An aspartate on a short helix near the target's C-terminus offers a binder both a negative charge and hydrogen-bond acceptors, with nonpolar side chains close by. The target is a nonstructural protein from Dulem virus 197, possibly a single domain of it, and the binder is a 125-residue nanobody. All structures and binding effects here are computed, not measured.

Target sequence: MTIFAIYDLKAKKFVSYYVVDNTADFIRSIVSLVNSGKEENNLVKYSDEFELYKIGVIDSIDGSISALHELVGLLSDFRGAVAHV

Starting nanobody: EVQLQASGGGFVQPGGSLRLSCAASGYTSDYPFMGWFRQAPGKEREFVSAISLSGDDVTYYADSVKGRFTISRDNSKNTVYLQMNSLRAEDTATYYCAPAYYFNLERGSIRPSYWGQGTQVTVSS

Modelled complex:
Amino acid sequence: MTIFAIYDLKAKKFVSYYVVDNTADFIRSIVSLVNSGKEENNLVKYSDEFELYKIGVIDSIDGSISALHELVGLLSDFRGAVAHV
Amino acid sequence: EVQLQASGGGFVQPGGSLRLSCAASGYTSDYPFMGWFRQAPGKEREFVSAISLSGDDVTYYADSVKGRFTISRDNSKNTVYLQMNSLRAEDTATYYCAPAYYFNLERGSIRPSYWGQGTQVTVSS
């Protein structure tokens, strides 16, 4: 399993966490959200203020967690982007 | 994590050809794209080409290389290739492969997650 988090550039802290089985599917869903035009969602309205990070992996057999600090992208860079499953 | 091994660089005369390889191992299924970038001394790293790693082969090229370079993949070997034809002096650079989560259609490039070691390409008479 993979751990993603949203970093708020204004607050200078991580604000949301997601644990997912399918990385490509999750990235596609975030890209779709940013392109949705649903401005009631702050991640869409303020997409230039949030970054998506991959921050860990959970081993599905022994439950161990490995830390990561991999920038996926600034959410505003997802405008006009594609991701595949 | 993904381990990247770029190879196939060398010295070639203008008009010549080279084929670069990028072998990947680890969690490659997490990245729908693999791409090539290059960096000449004193210049910023620039996008060269990208290919989707699953589904149909969807390919992208920088305008400066379109028609001369061809990206391809062999998923049985977890390897991406860059065939470089009609090479010019301005193609001289260190070439890097990099995985990415998305392709930005408006920018016409990928945004890589991290970089492997590069392979040097030198085009000189």

Numbering is sequential along each chain, with no antibody scheme. The aspartate is the target's D77, which the binder approaches with CDR3. Each variant is made from the incumbent, the best design so far, and compared with it.

## Variant 1: Y101I

The binder's Y101, in CDR3, rests against target T23, I27, E70 and V72 and hydrogen-bonds to E70. With Y101I, predicted engagement fades sharply, and no reliable binding mode emerges. Isoleucine is nonpolar but lacks the ring and hydroxyl, which probably serve this mixed surface together.

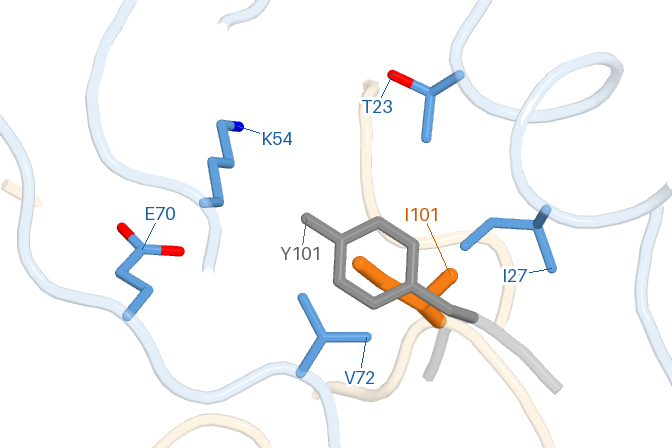
Y101I near target T23, I27, K54, E70 and V72, with the old side chain gray, the new one orange and target residues blue. In every panel, a dashed line is a polar contact in that particular model; some don't hold up in repeat predictions, and the text doesn't count them.

## Variant 2: P32T and R111N

The binder's P32, in CDR1, grazes target H84, while R111, in CDR3, forms a salt bridge with target D77. Here is what P32T and R111N do together: they raise predicted affinity, and this variant becomes the incumbent.

T32 sits against target A24, and N111 hydrogen-bonds to the backbone of target V72. Binder N104 also gains contact with target G80, while binder F33 leaves target V82. The new contacts may outweigh the lost salt bridge, but neither change can be credited alone.

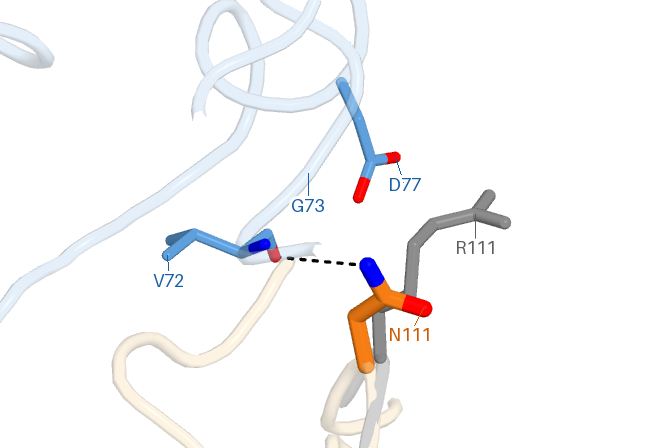
R111N near target V72, G73 and D77.

## Variant 3: N111S

N111S shortens the binder side chain that bonds to target V72's backbone. This form is predicted to perform on a par with the incumbent, which stays. S111 bonds to target D77 instead, so one hydrogen bond seems to substitute for another.

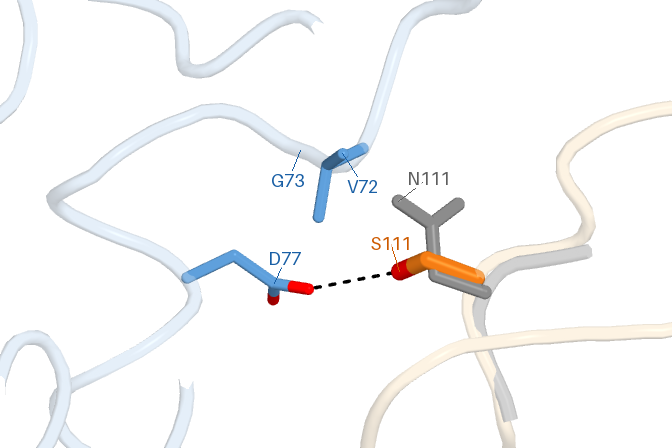
N111S near target V72, G73 and D77.

## Variant 4: V58R and Y102H

The binder's V58, in CDR2, touches target H84. Its Y102, in CDR3, lies against target V72, D77, F78 and A81 and hydrogen-bonds to D77. Relative to the incumbent, V58R with Y102H is expected to bind worse.

R58 still touches H84, but H102 keeps only its packing with D77 and F78, and binder N104 loses its bond to the D77 side chain. The smaller ring may be responsible, though the pairing leaves that open.

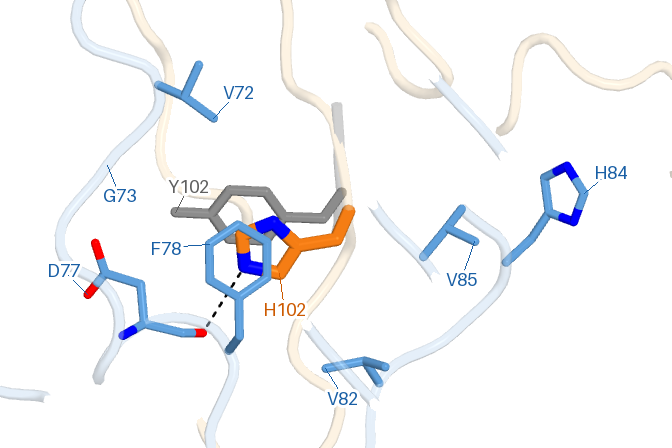
Y102H near target V72, D77 and F78.

## Variant 5: S113D

The binder's S113, in CDR3, touches and hydrogen-bonds to target E70. In the model, S113D looks like a step backward. D113 has no lasting contact, and binder Y101 and Y102 lose their bonds to target E70 and D77, respectively. Repulsion between the new carboxylate and E70 is a plausible cause.

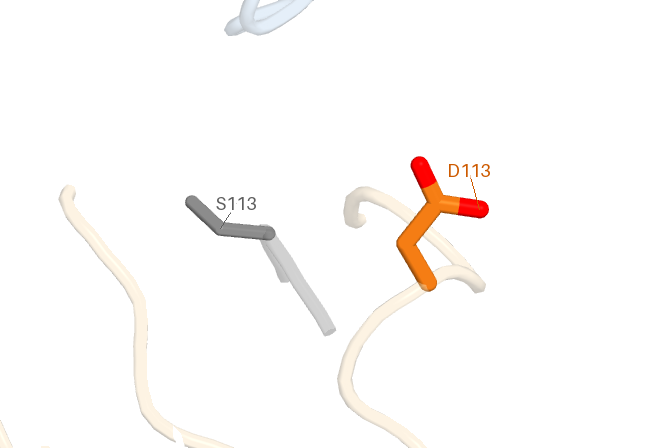
S113D, with the old binder laid onto the new pose and no target residue close enough to draw.

## Variant 6: S54I and V58T

In the binder's CDR2, S54 brushes target H84 and V85, and V58 touches H84. After S54I and V58T, predicted affinity is about the same, and neither is kept. I54 settles against H84 while T58 and binder F33 lose touch with it, so gains and losses may cancel.

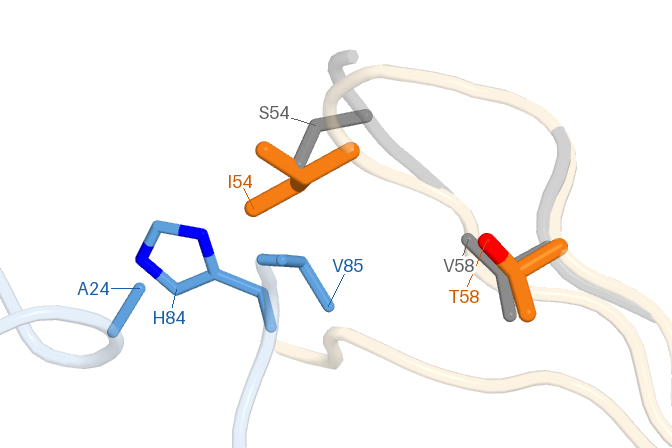
S54I and V58T near target A24, H84 and V85.

## Variant 7: L105P

The binder's L105, in CDR3, makes a backbone-to-backbone hydrogen bond with target G80 and leans on target V82. With L105P, predicted engagement fades. P105 only skims G80, A81 and V82, and binder Y102 and N104 lose bonds to target D77. Proline has no backbone NH and restricts the loop, which probably spoils the main-chain pairing.

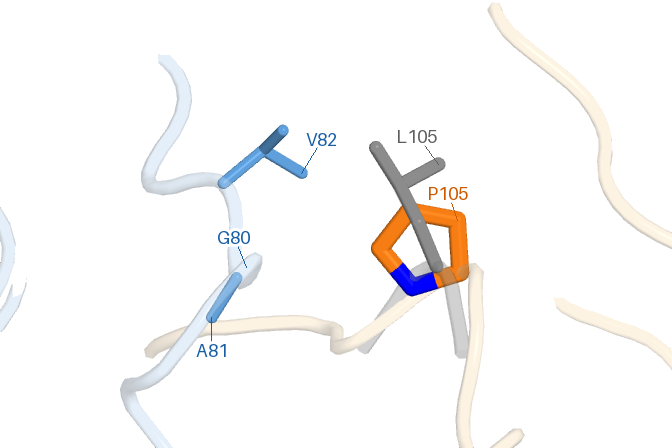
L105P near target G80, A81 and V82.

## Variant 8: Y102V

Y102V replaces the binder ring that spans target V72, F78 and A81 and bonds to D77. This change lowers predicted affinity. V102 touches target F78, A81, V82 and A83 but neither V72 nor D77, and binder N104 again loses its D77 side-chain bond. Nonpolar contact apparently cannot replace tyrosine's reach and hydroxyl.

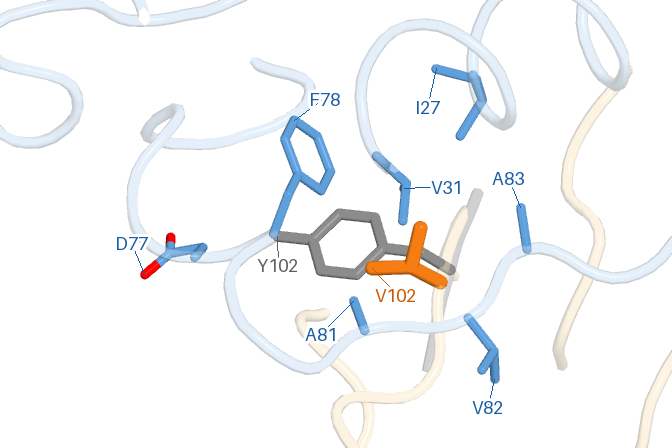
Y102V near target D77, F78, A81, V82 and A83.

## Variant 9: Y102W

Y102W puts a larger ring where the binder's tyrosine bonds to target D77. This form is predicted to perform worse than the incumbent. W102 keeps much of the packing and bonds to target V72's backbone, yet neither it nor binder N104 bonds to D77. Every replacement at 102 erodes the hydrogen bonding around D77, suggesting that tyrosine's geometry matters more than bulk.

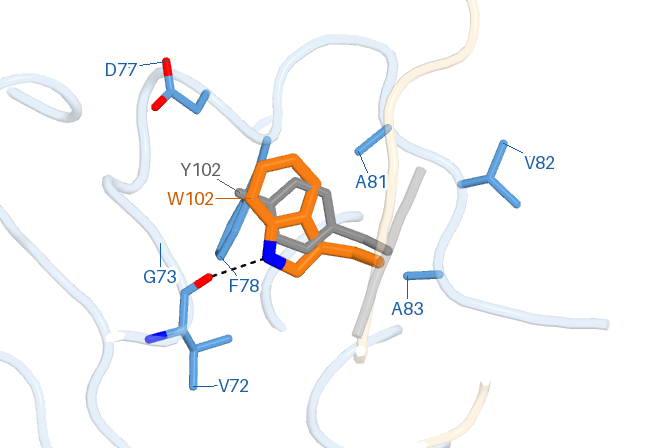
Y102W near target V72, D77, F78, A81 and A83.

## Variant 10: F33I

The binder's F33, in CDR1, rests against target H84. Relative to the incumbent, F33I is expected to bind better, and it is carried forward. I33 hardly reaches H84, while binder Y101 gains a hydrogen bond to target K54. The smaller side chain may let the loops settle differently, an indirect benefit.

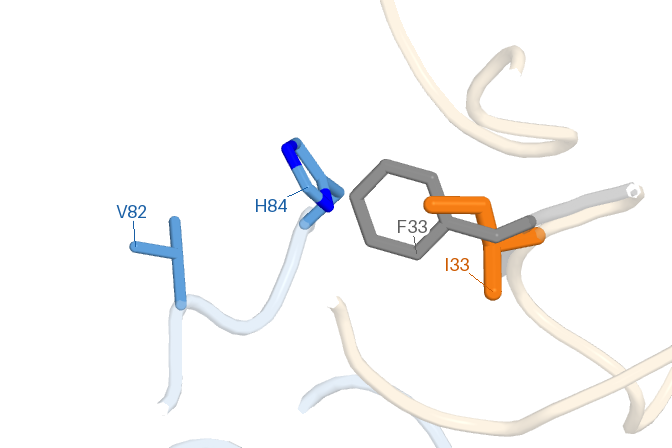
F33I near target V82 and H84.

## Variant 11: D30P and S113P

The binder's D30, in CDR1, touches target T23 and forms a salt bridge with target K54, while binder S113 lies against target E70. The D30P and S113P mutant looks like a large step backward in the prediction, with no dependable placement on the target. The prolines remove polar groups and constrain both loops, and either could be the cause.

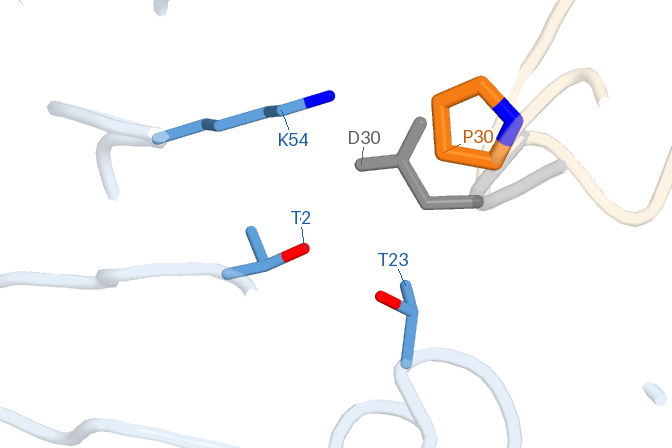
D30P near target T2, T23 and K54.

## Variant 12: G108N

The binder's G108, in CDR3, has no persistent contact with the target. After G108N, predicted affinity is higher, and this variant becomes the incumbent. N108 makes no lasting contact either, so the contacts do not explain the gain. An effect on loop shape is possible.

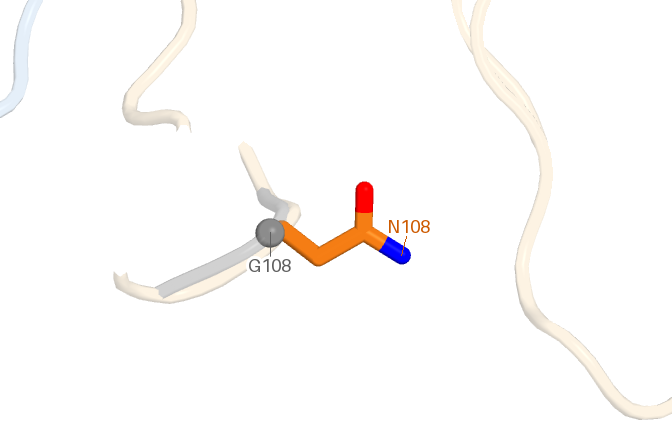
G108N, with no target residue close enough to draw.

## Variant 13: D30L and N104H

The binder's D30 now hydrogen-bonds to target T2 and T23 besides pairing with K54. Its N104, in CDR3, bonds to target D77's side chain and backbone and touches G80. With D30L and N104H, predicted engagement drops steeply, leaving no trustworthy complex. Leucine cannot supply aspartate's polar bonds, and histidine may fit poorly in asparagine's place, but their effects cannot be separated.

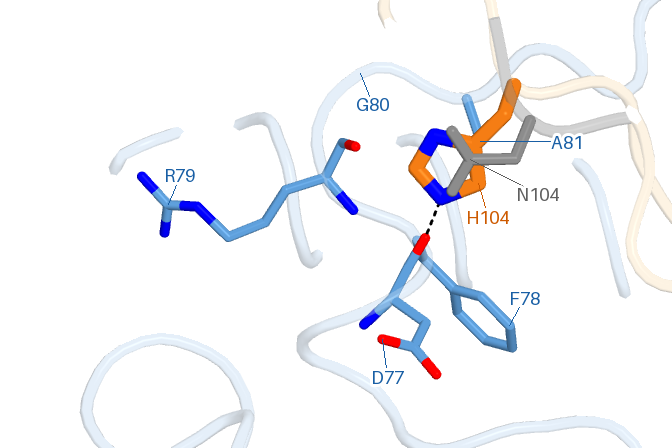
N104H near target D77, F78, R79, G80 and A81.

## Variant 14: Y101V

The binder's Y101 now covers target T23, I27 and V72 and hydrogen-bonds to K54 and E70. Y101V greatly lowers predicted affinity, and the model cannot place the binder with confidence. Like isoleucine, valine presumably is too short and offers the charged residues nothing.

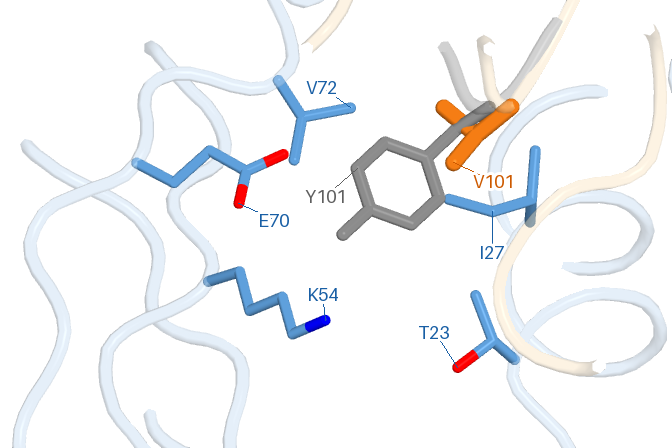
Y101V near target T23, I27, K54, E70 and V72.

## Variant 15: Y101R

Y101R puts a long, positive side chain in place of the binder tyrosine that bonds to target K54 and E70. This form is predicted to perform far worse than the incumbent. R101 touches target I27 and V72 and forms a salt bridge with E70, but sits close to positive K54, and binder D30 loses its bonds to target T2 and T23. A neutral hydroxyl probably suits both charges, whereas arginine attracts one and repels the other.

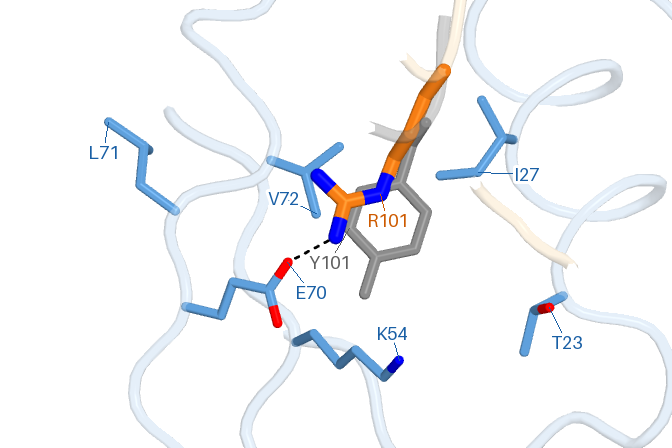
Y101R near target T23, I27, K54, E70 and V72.

## Variant 16: N111R

N111R restores the binder's original arginine where asparagine bonds to target V72's backbone. It is expected to bind about as well as the incumbent, which stays. R111 lies against target L71 without regaining its D77 salt bridge. This tolerance hints that P32T contributed more to variant 2, although the background has since changed.

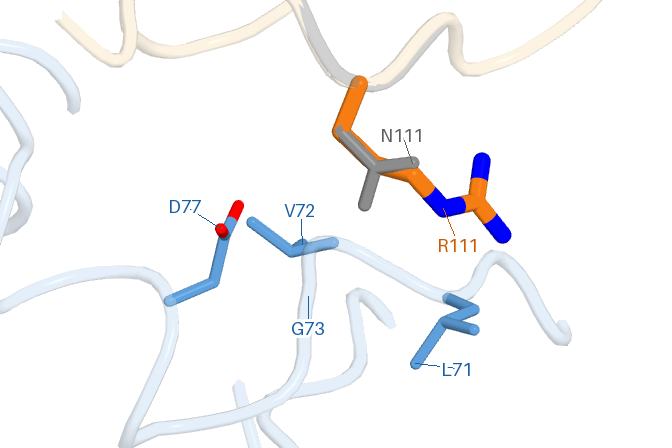
N111R near target L71, V72, G73 and D77.

## Variant 17: L105T

The binder's L105 pairs its backbone with target G80 and rests its side chain on V82. In the model, L105T looks like a wash and is not kept. T105 gives up the V82 contact but preserves the pairing and adds a bond to G80's backbone. Taken with L105P, this suggests that the main chain matters most here.

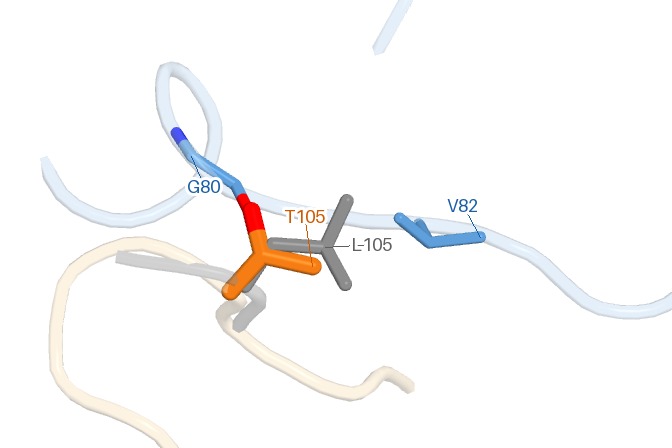
L105T near target G80 and V82.

## Variant 18: Y101D

Y101D puts a short acid where the binder's ring covers target T23, I27 and V72. After this change, predicted affinity is much lower. The binder shifts, D101 holds no contact, and binder D30 comes away from target T2 and T23. Aspartate probably fails to cover the nonpolar patch and may be repelled by target E70.

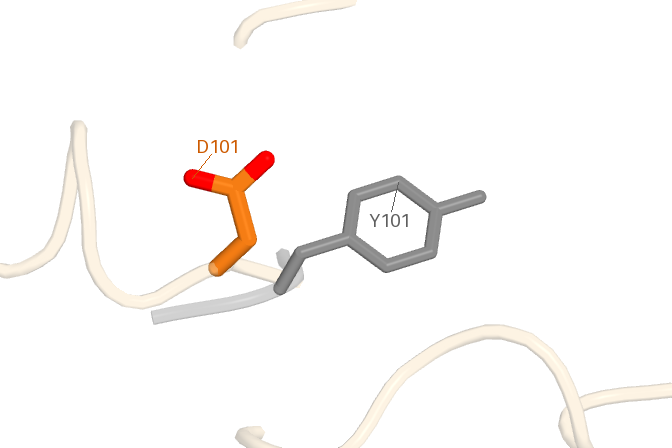
Y101D, with the old binder laid onto the new pose and no target residue close enough to draw.

## Variant 19: Y101I and R107D

The binder's Y101 bridges target K54 and E70, and its R107, in CDR3, forms a salt bridge with target D77. With Y101I and R107D, predicted engagement falls sharply, and no credible binding mode is found. D107 might repel D77, but Y101I alone had a similar effect earlier, so the cost of reversing the charge is unknown.

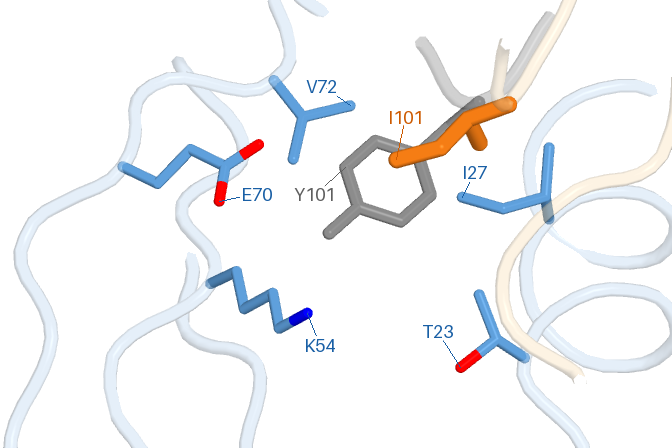
Y101I near target T23, I27, K54, E70 and V72.

## What the predictions favor

The best design carries P32T, F33I, G108N and R111N. It is predicted to bind far better than the starting nanobody, with a confidently modelled interface.

Final nanobody: EVQLQASGGGFVQPGGSLRLSCAASGYTSDYTIMGWFRQAPGKEREFVSAISLSGDDVTYYADSVKGRFTISRDNSKNTVYLQMNSLRAEDTATYYCAPAYYFNLERNSINPSYWGQGTQVTVSS

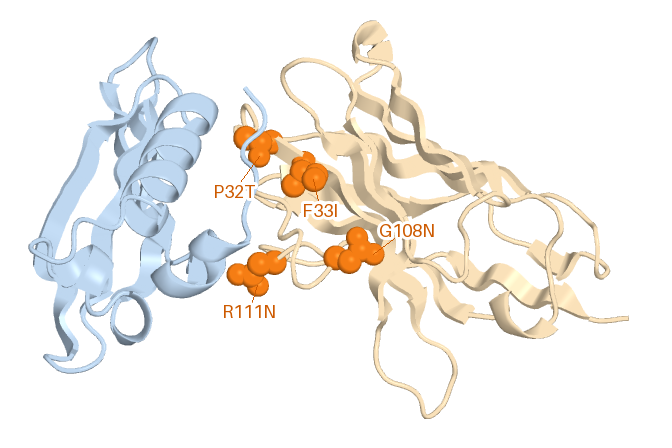
The whole final complex, with the target pale blue, the binder pale orange and side chains that differ from the start as orange spheres.

The predictions favor tyrosine at binder position 101, covering target T23, I27 and V72 while bonding to K54 and E70. They also favor tyrosine at 102, reaching target D77 across V72, F78 and A81. Binder positions 103 and 105 pair their backbones with target V82 and G80, and either leucine or threonine serves at 105.

Around this core, the best design keeps binder D30 against target K54, N104 and R107 against target D77, and S113 against target E70. The first three were changed only in pairs, so their individual importance is uncertain. The modelled gains come from the edges: isoleucine at 33, asparagine at 108 and possibly threonine at 32. Position 111 accepts asparagine, serine or arginine.

The predictions argue against aliphatic or charged residues at 101, histidine, valine or tryptophan at 102, proline at 105, and an acid at 113 facing target E70.